Client: What surface does this antibody Fv cover on its target, the DUF6916 domain-containing protein from Candidatus Koribacter versatilis?

Consultant: Mostly strands and their adjoining loops, where hydrophobic side chains lie among charged ones. Every structure and binding change here is a computed prediction, not an experimental observation.

Client: The target sequence is: MASATHRDQRGQTVTVAIELSKELFKANLRTVFHFSLGEAGKRDLELMEVTLGKTDPRYETFSLMFRGAREEHLEQRTYDVNHDAIGEFPLFITAVERNDAGTFYEAVFNRLLRAEG

The starting design is: VH: EVQLVESGGGLIQPGGSLRLSCAASGFTFSSGAMSWVRQAPGKGLEWVSVINKFGNTFYADSVKGRFTISRDNSKNTLYLQMSSLRAEDTAVYYCARMFPSPSAYWGQGTMVTVSS VL: DIQMTQSPFTLSASVGDRVTITCRASQSVSDDLNWYQQKPGKAPKLLIYAASNLKSGVPSRFSGSESGTDFTLTISSLQPEDFATYYCQQDYDDLYTFGQGTKVEIK

Here is the predicted structure of the unmutated complex.
Amino acid sequence: MASATHRDQRGQTVTVAIELSKELFKANLRTVFHFSLGEAGKRDLELMEVTLGKTDPRYETFSLMFRGAREEHLEQRTYDVNHDAIGEFPLFITAVERNDAGTFYEAVFNRLLRAEG
Amino acid sequence: EVQLVESGGGLIQPGGSLRLSCAASGFTFSSGAMSWVRQAPGKGLEWVSVINKFGNTFYADSVKGRFTISRDNSKNTLYLQMSSLRAEDTAVYYCARMFPSPSAYWGQGTMVTVSS
Amino acid sequence: DIQMTQSPFTLSASVGDRVTITCRASQSVSDDLNWYQQKPGKAPKLLIYAASNLKSGVPSRFSGSESGTDFTLTISSLQPEDFATYYCQQDYDDLYTFGQGTKVEIK
Repeated sequence: MASATHRDQRGQTVTVAIELSKELFKANLRTVFHFSLGEAGKRDLELMEVTLGKTDPRYETFSLMFRGAREEHLEQRTYDVNHDAIGEFPLFITAVERNDAGTFYEAVFNRLLRAEG
Repeated sequence: EVQLVESGGGLIQPGGSLRLSCAASGFTFSSGAMSWVRQAPGKGLEWVSVINKFGNTFYADSVKGRFTISRDNSKNTLYLQMSSLRAEDTAVYYCARMFPSPSAYWGQGTMVTVSS
Repeated sequence: DIQMTQSPFTLSASVGDRVTITCRASQSVSDDLNWYQQKPGKAPKLLIYAASNLKSGVPSRFSGSESGTDFTLTISSLQPEDFATYYCQQDYDDLYTFGQGTKVEIK
């Protein structure tokens, strides 16, 4: 589970526990996510696909595929990500392919599902 | 260099079985979906089956229950197990990587002929 | 299942003609529509991805456009090497459905 942050009326950082579900990312397909490089600036990656994993009653598995510039080389690590509709959250990505459309990065989620009941 | 090489095609009688293989190289095989697409002589392209990177499988209605797609990520190999073959299954079978778009890579195909 | 209805099935044209091929999706596929060229005895070759993006190395006489669920491949000035069959294909869902194809014949 990851959370988003924002600032309140007094300028205090407030962490909101946003459920980073497959549905949240599906609703934001083809939108831009801003990956922080700290003092080096930021890089914009477009969310291209959400791939669903195998069904398990206790866990939700899915992956995200992001596209960045073809000549960009983002290292495999966790980045602070900001998105206009979601807010801030950490995200680990790995470069997995480069082609005419850009460089593609994967993020994988294994999210514990809350039991109903 | 991306390569997809199919094998295992041939002549088989109706009701028979064949297993097609597709050896992949030059890309991260495990990170995307792989598919089989077929083309009957003189006809158009027809998707047959797809397997995503997590192993979820999808089939065209015409082959559902008779064909099984699988992958072995440790060997960079895609498979299609075909059973209860019919004359209408006669086609060139292509191995393809459709994802991530536009990574559409295709093999050169392997011919399957179902004839008595 | 998403159906892709392609037209015409066969098209005769002369070198230099403007050629237009259309493809209609049975439901919205966003811009997740690809165009392939296939010459006899060869595997399909990707020309256009995401409705309008030209794959590297494809001549600029090829272009793609969309309006709603209608997609168009245009060859602005047909060349002898463009004699081939063209397919649209959606990659919006996991079924990757193809159109039936358009054979472009010279003359």

Numbering runs sequentially along each chain, without an antibody scheme. What does changing heavy-chain phenylalanine 54 to tyrosine do?

Consultant: Predicted binding is weaker. In CDR-H2, the phenylalanine rests against target Thr51, Leu52, Gly53, Thr61, Phe62 and Ser63. The added hydroxyl may fit poorly there, but the mutant cannot be placed reliably enough to tell. Phenylalanine stays.

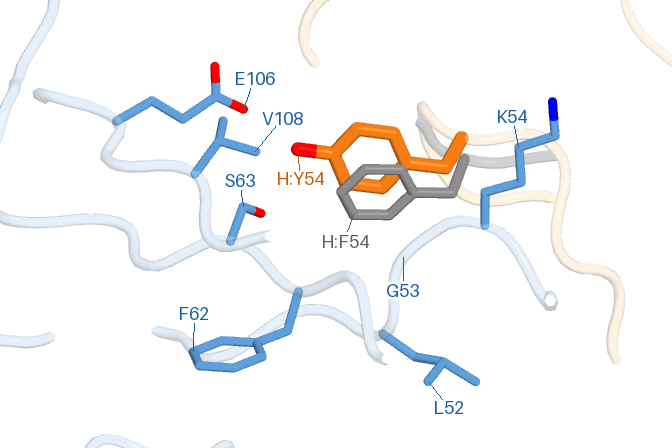
Heavy-chain phenylalanine 54 to tyrosine, with the old side chain gray, the new one orange, and target residues including Leu52, Phe62 and Ser63 blue. Each close-up shows one of several predicted models, with close polar atoms joined by dashes; the text follows the consensus of the predictions, so the two can differ.

Client: And heavy-chain serine 31 to valine?

Consultant: That comes out far ahead in the prediction. Serine in CDR-H1 touches target Val96, while valine also reaches target Met65. Covering this hydrophobic patch probably helps, though contacts shift in CDR-H3 too. This becomes the best design so far.

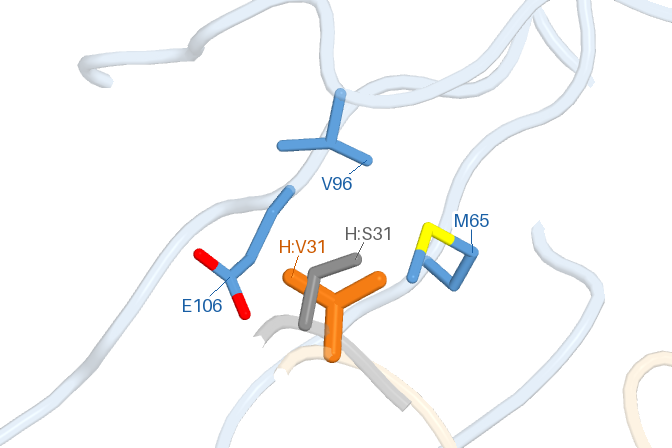
Heavy-chain serine 31 to valine, with target Met65, Val96 and Glu106.

Client: What about heavy-chain phenylalanine 54 to leucine?

Consultant: It falls behind the best design so far in the prediction and is dropped. Leucine still meets target Thr51, Gly53 and Phe62 but loses Leu52, Thr61 and Ser63. Taken with tyrosine, this suggests a preference for a broad ring without a polar tip.

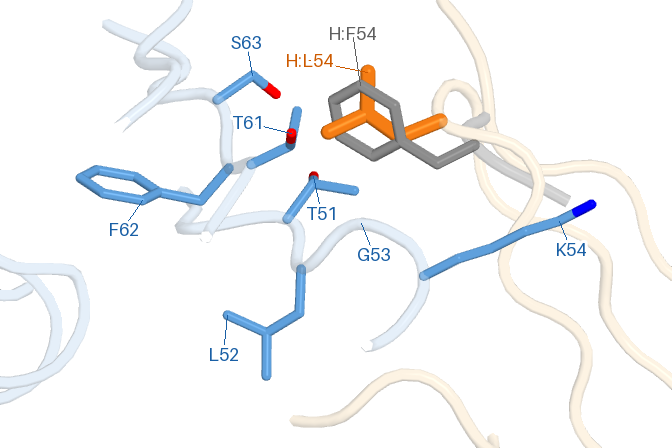
Heavy-chain phenylalanine 54 to leucine, with target Thr51 through Lys54 and Thr61 through Ser63.

Client: How does heavy-chain asparagine 52 to glycine fare?

Consultant: Predicted binding is much weaker, so asparagine remains. This CDR-H2 residue lies against target Thr51 and hydrogen-bonds to the backbone of target Leu52. The mutant's placement is uncertain, but removing the side chain presumably forfeits those contacts and may loosen the loop.

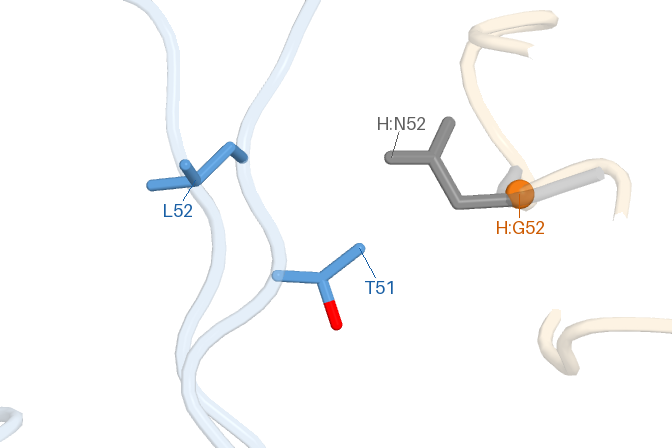
Heavy-chain asparagine 52 to glycine, with target Thr51 and Leu52.

Client: What happens with light-chain asparagine 53 to arginine?

Consultant: Predicted binding is stronger, and the substitution is carried forward. Asparagine in CDR-L2 has no lasting contact, whereas the longer, positive arginine forms a salt bridge with target Glu46. That apparently outweighs the nearby positive charge of target Arg67. Light-chain Asp31 and Ala50 also settle against target Arg30.

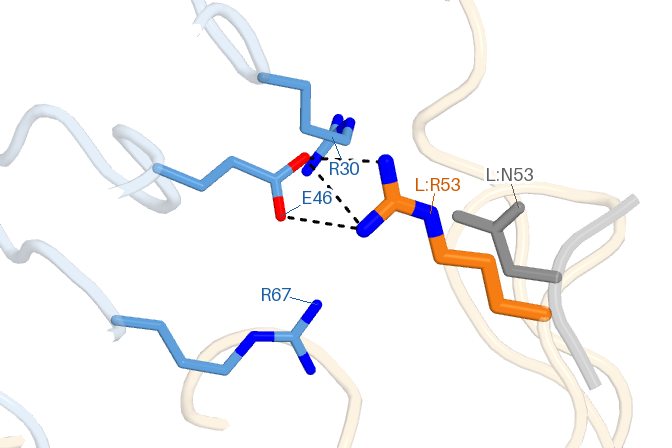
Light-chain asparagine 53 to arginine, with target Arg30, Glu46 and Arg67.

Client: And light-chain aspartate 32 to glutamate?

Consultant: The prediction is essentially unchanged. Either acid in CDR-L1 makes a salt bridge with target Arg30. Glutamate adds packing against that arginine while light-chain Ala50 loses it, perhaps an even trade. Aspartate is kept.

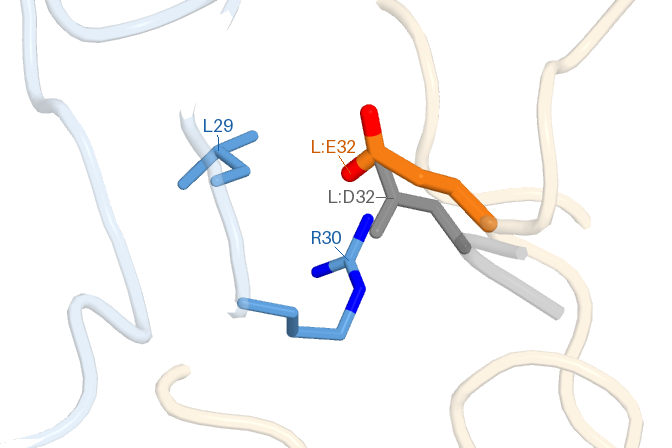
Light-chain aspartate 32 to glutamate, with target Leu29 and Arg30.

Client: What does light-chain arginine 53 to glutamine give?

Consultant: This mutant comes out behind in the prediction. The salt bridge to target Glu46 disappears, and glutamine finds no stable partner. Both neutral amides trail arginine, suggesting that its charge and reach matter. Arginine stays.

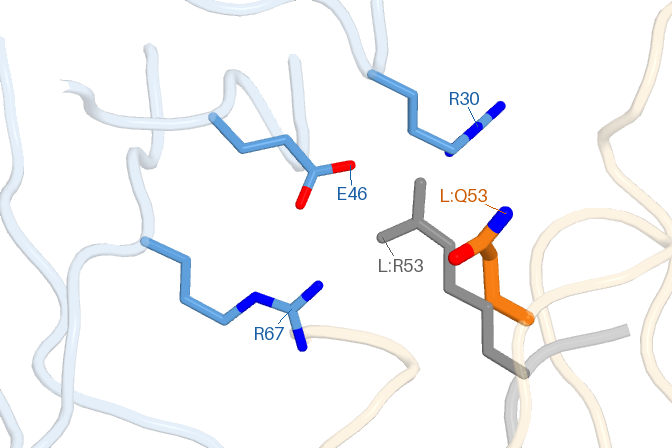
Light-chain arginine 53 to glutamine, with target Arg30, Glu46 and Arg67.

Client: How about heavy-chain phenylalanine 27 to alanine?

Consultant: It weakens predicted binding and is set aside. The CDR-H1 phenylalanine only grazes target Glu97. With alanine, however, heavy-chain Thr28 loses its hydrogen bonds to target Val96 and Glu97, and heavy-chain Val31 leaves target Met65. The ring probably supports the loop that positions these neighbours.

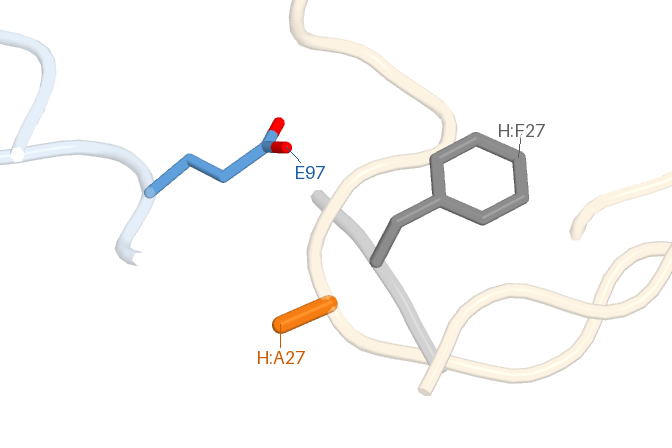
Heavy-chain phenylalanine 27 to alanine, with target Glu97.

Client: And heavy-chain arginine 97 to tyrosine?

Consultant: The prediction puts it far behind. At the base of CDR-H3, a salt bridge with target Glu97 gives way to a hydrogen bond, likely a poor replacement for charge pairing. Contacts from heavy-chain Thr28 and Val31 are also lost, and new hydrogen bonds from the loop's backbone to target Asn99 do not appear to compensate. Arginine is retained.

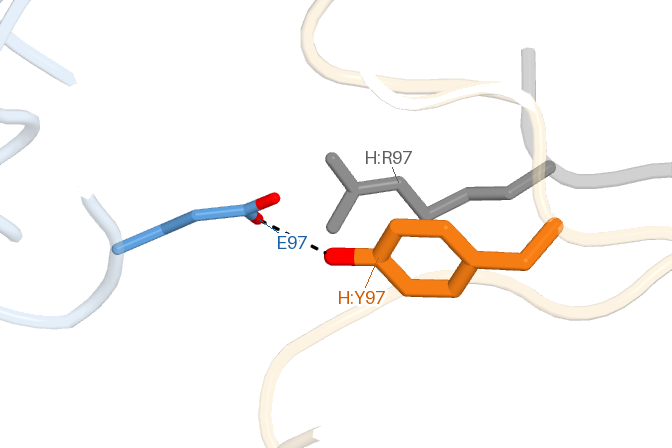
Heavy-chain arginine 97 to tyrosine, with target Glu97.

Client: What about heavy-chain phenylalanine 99 to arginine?

Consultant: It comes out ahead in the prediction and becomes the best design so far. Phenylalanine in CDR-H3 lies against target Glu49, Met65 and Phe104. Arginine keeps only Glu49, while heavy-chain Tyr105 gains a hydrogen bond to target Asn99. Positive charge may suit the acidic neighbour, but no salt bridge appears, so the contacts do not fully explain the gain.

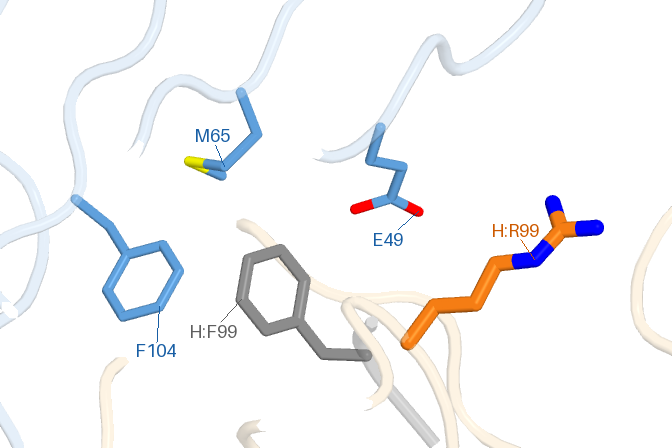
Heavy-chain phenylalanine 99 to arginine, with target Glu49, Met65 and Phe104.

Client: How does light-chain lysine 55 to alanine do?

Consultant: Predicted binding is about the same, although CDR-L2 loses its salt bridge to target Asp100. That pair may contribute little, or new packing by heavy-chain Pro100 against target Glu49 and Met65 may offset the loss. Lysine stays.

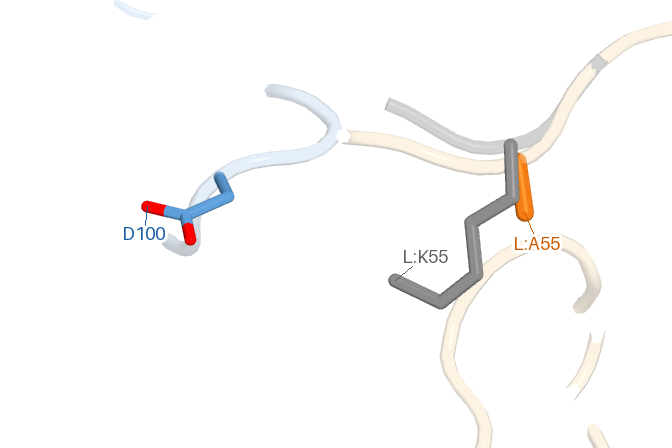
Light-chain lysine 55 to alanine, with target Asp100.

Client: And heavy-chain alanine 104 to proline?

Consultant: The two come out level in the prediction, so alanine remains. Neither residue consistently touches the target from this CDR-H3 position. Contacts are gained and lost elsewhere in the heavy chain, with no evident net effect.

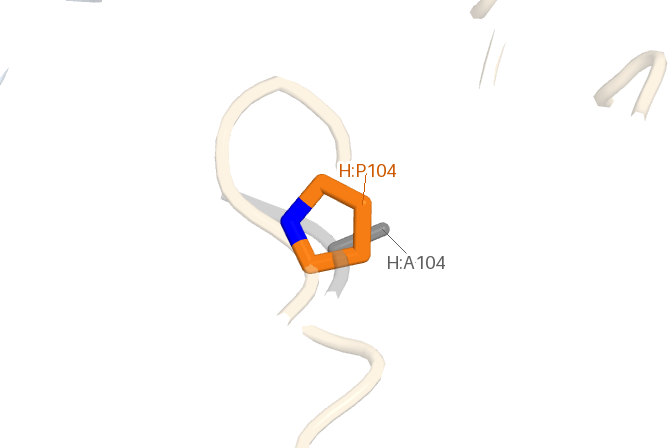
Heavy-chain alanine 104 to proline, with no target residue near enough to draw.

Client: What comes of heavy-chain phenylalanine 58 to asparagine?

Consultant: There is no appreciable change in predicted binding. Neither side chain engages the target from this part of CDR-H2, and the other contacts hold. The substitution is not kept.

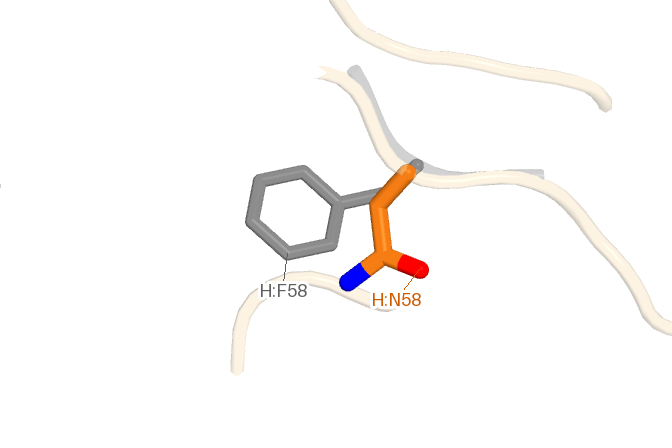
Heavy-chain phenylalanine 58 to asparagine, with no target residue close enough to show.

Client: What about heavy-chain proline 102 to tryptophan?

Consultant: Predicted binding is weaker, so proline stays. In CDR-H3, proline sits against target Met48 and Ala101. Tryptophan leaves Ala101 and spreads over Met48, Glu49, Met65 and Phe104, and heavy-chain Arg99 gains a salt bridge to target Glu49. Yet heavy-chain Pro100 loses target Phe104, and heavy-chain Tyr105 its bond to target Asn99. The bulk, or the loss of proline's rigidity, may disturb the loop.

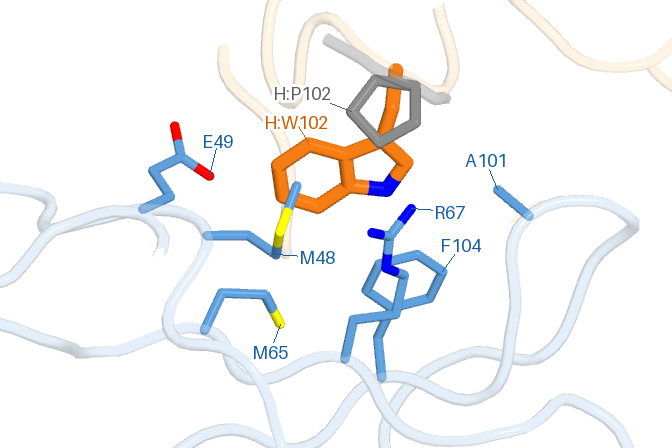
Heavy-chain proline 102 to tryptophan, with target residues including Met48, Glu49, Met65, Ala101 and Phe104.

Client: And light-chain valine 29 to isoleucine?

Consultant: The prediction hardly moves. This CDR-L1 position has no stable target contact with either residue, and the extra carbon seems to be tolerated. Valine is retained.

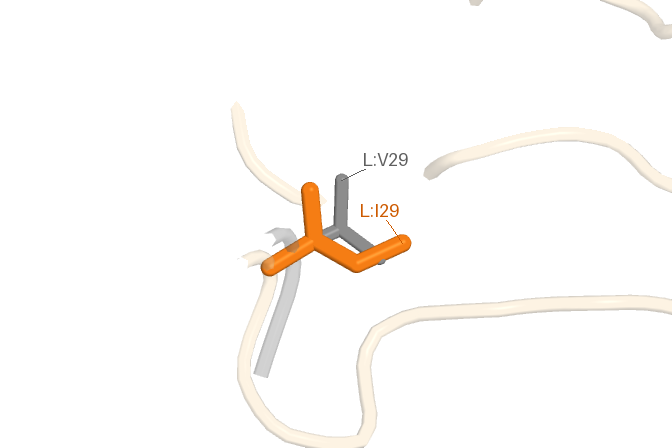
Light-chain valine 29 to isoleucine, with no target residue within drawing range.

Client: How does heavy-chain proline 102 to lysine compare?

Consultant: It comes out behind in the prediction and is dropped. Lysine loses target Met48 and only brushes Ala101, while heavy-chain Pro100 again parts from target Phe104. Both replacements share that last loss, which suggests that proline helps shape the loop.

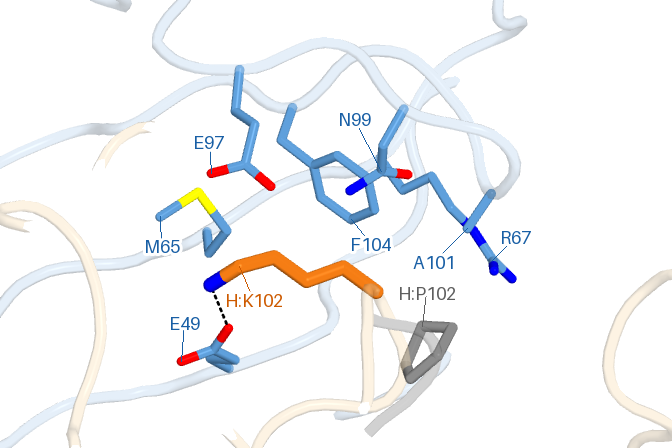
Heavy-chain proline 102 to lysine, with target residues including Asn99, Ala101 and Phe104.

Client: What does light-chain aspartate 31 to glutamate do?

Consultant: Predicted binding holds about steady. Both acids pair with target Arg30 from CDR-L1, so the extra length seems to offer nothing, and light-chain Ala50 loses contact with that arginine. Aspartate stays.

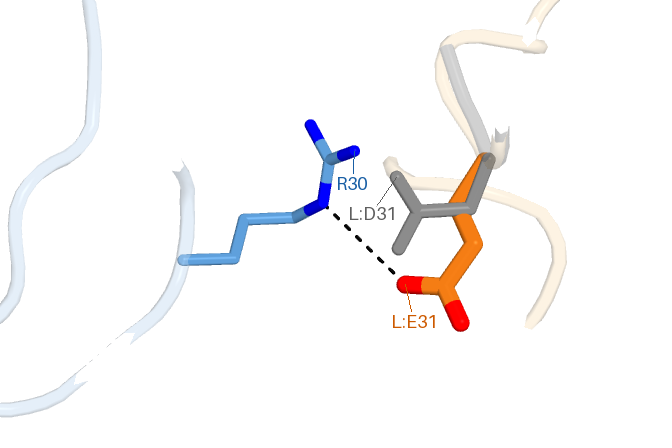
Light-chain aspartate 31 to glutamate, with target Arg30.

Client: Which design is best overall?

Consultant: The one combining heavy-chain serine 31 to valine, light-chain asparagine 53 to arginine and heavy-chain phenylalanine 99 to arginine. Its predicted binding is much stronger than the starting design's, and its interface is modelled with confidence.

Its sequence is: VH: EVQLVESGGGLIQPGGSLRLSCAASGFTFSVGAMSWVRQAPGKGLEWVSVINKFGNTFYADSVKGRFTISRDNSKNTLYLQMSSLRAEDTAVYYCARMRPSPSAYWGQGTMVTVSS VL: DIQMTQSPFTLSASVGDRVTITCRASQSVSDDLNWYQQKPGKAPKLLIYAASRLKSGVPSRFSGSESGTDFTLTISSLQPEDFATYYCQQDYDDLYTFGQGTKVEIK

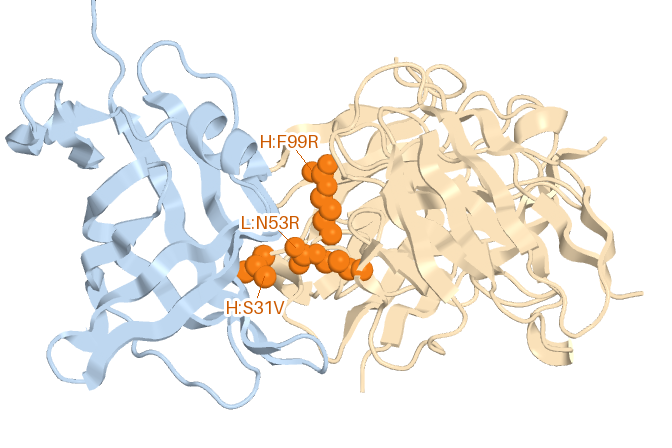
The whole final complex, with the target pale blue, the binder pale orange, and side chains that differ from the start as orange spheres.

Client: So what does this target want from a binder?

Consultant: For packing, the predictions favor a small hydrophobic side chain, valine, at heavy-chain 31 over target Met65 and Val96. They also favor heavy-chain Phe54 around target Thr51 and Phe62, with heavy-chain Asn52 bonding to the target backbone alongside.

For charge, they favor arginines facing acids: heavy-chain 97 at target Glu97, light-chain 53 at target Glu46, and heavy-chain 99 beside target Glu49. Either acid serves at light-chain 31 or 32 opposite target Arg30, while the salt bridge from light-chain Lys55 appears dispensable.

The predictions argue against tyrosine or leucine at heavy-chain 54, glycine at heavy-chain 52, and the neutral residues tried at those arginine positions. They also favor keeping heavy-chain Phe27 and Pro102, which probably hold their loops in shape. A bigger side chain that touches more of the target can still weaken predicted binding.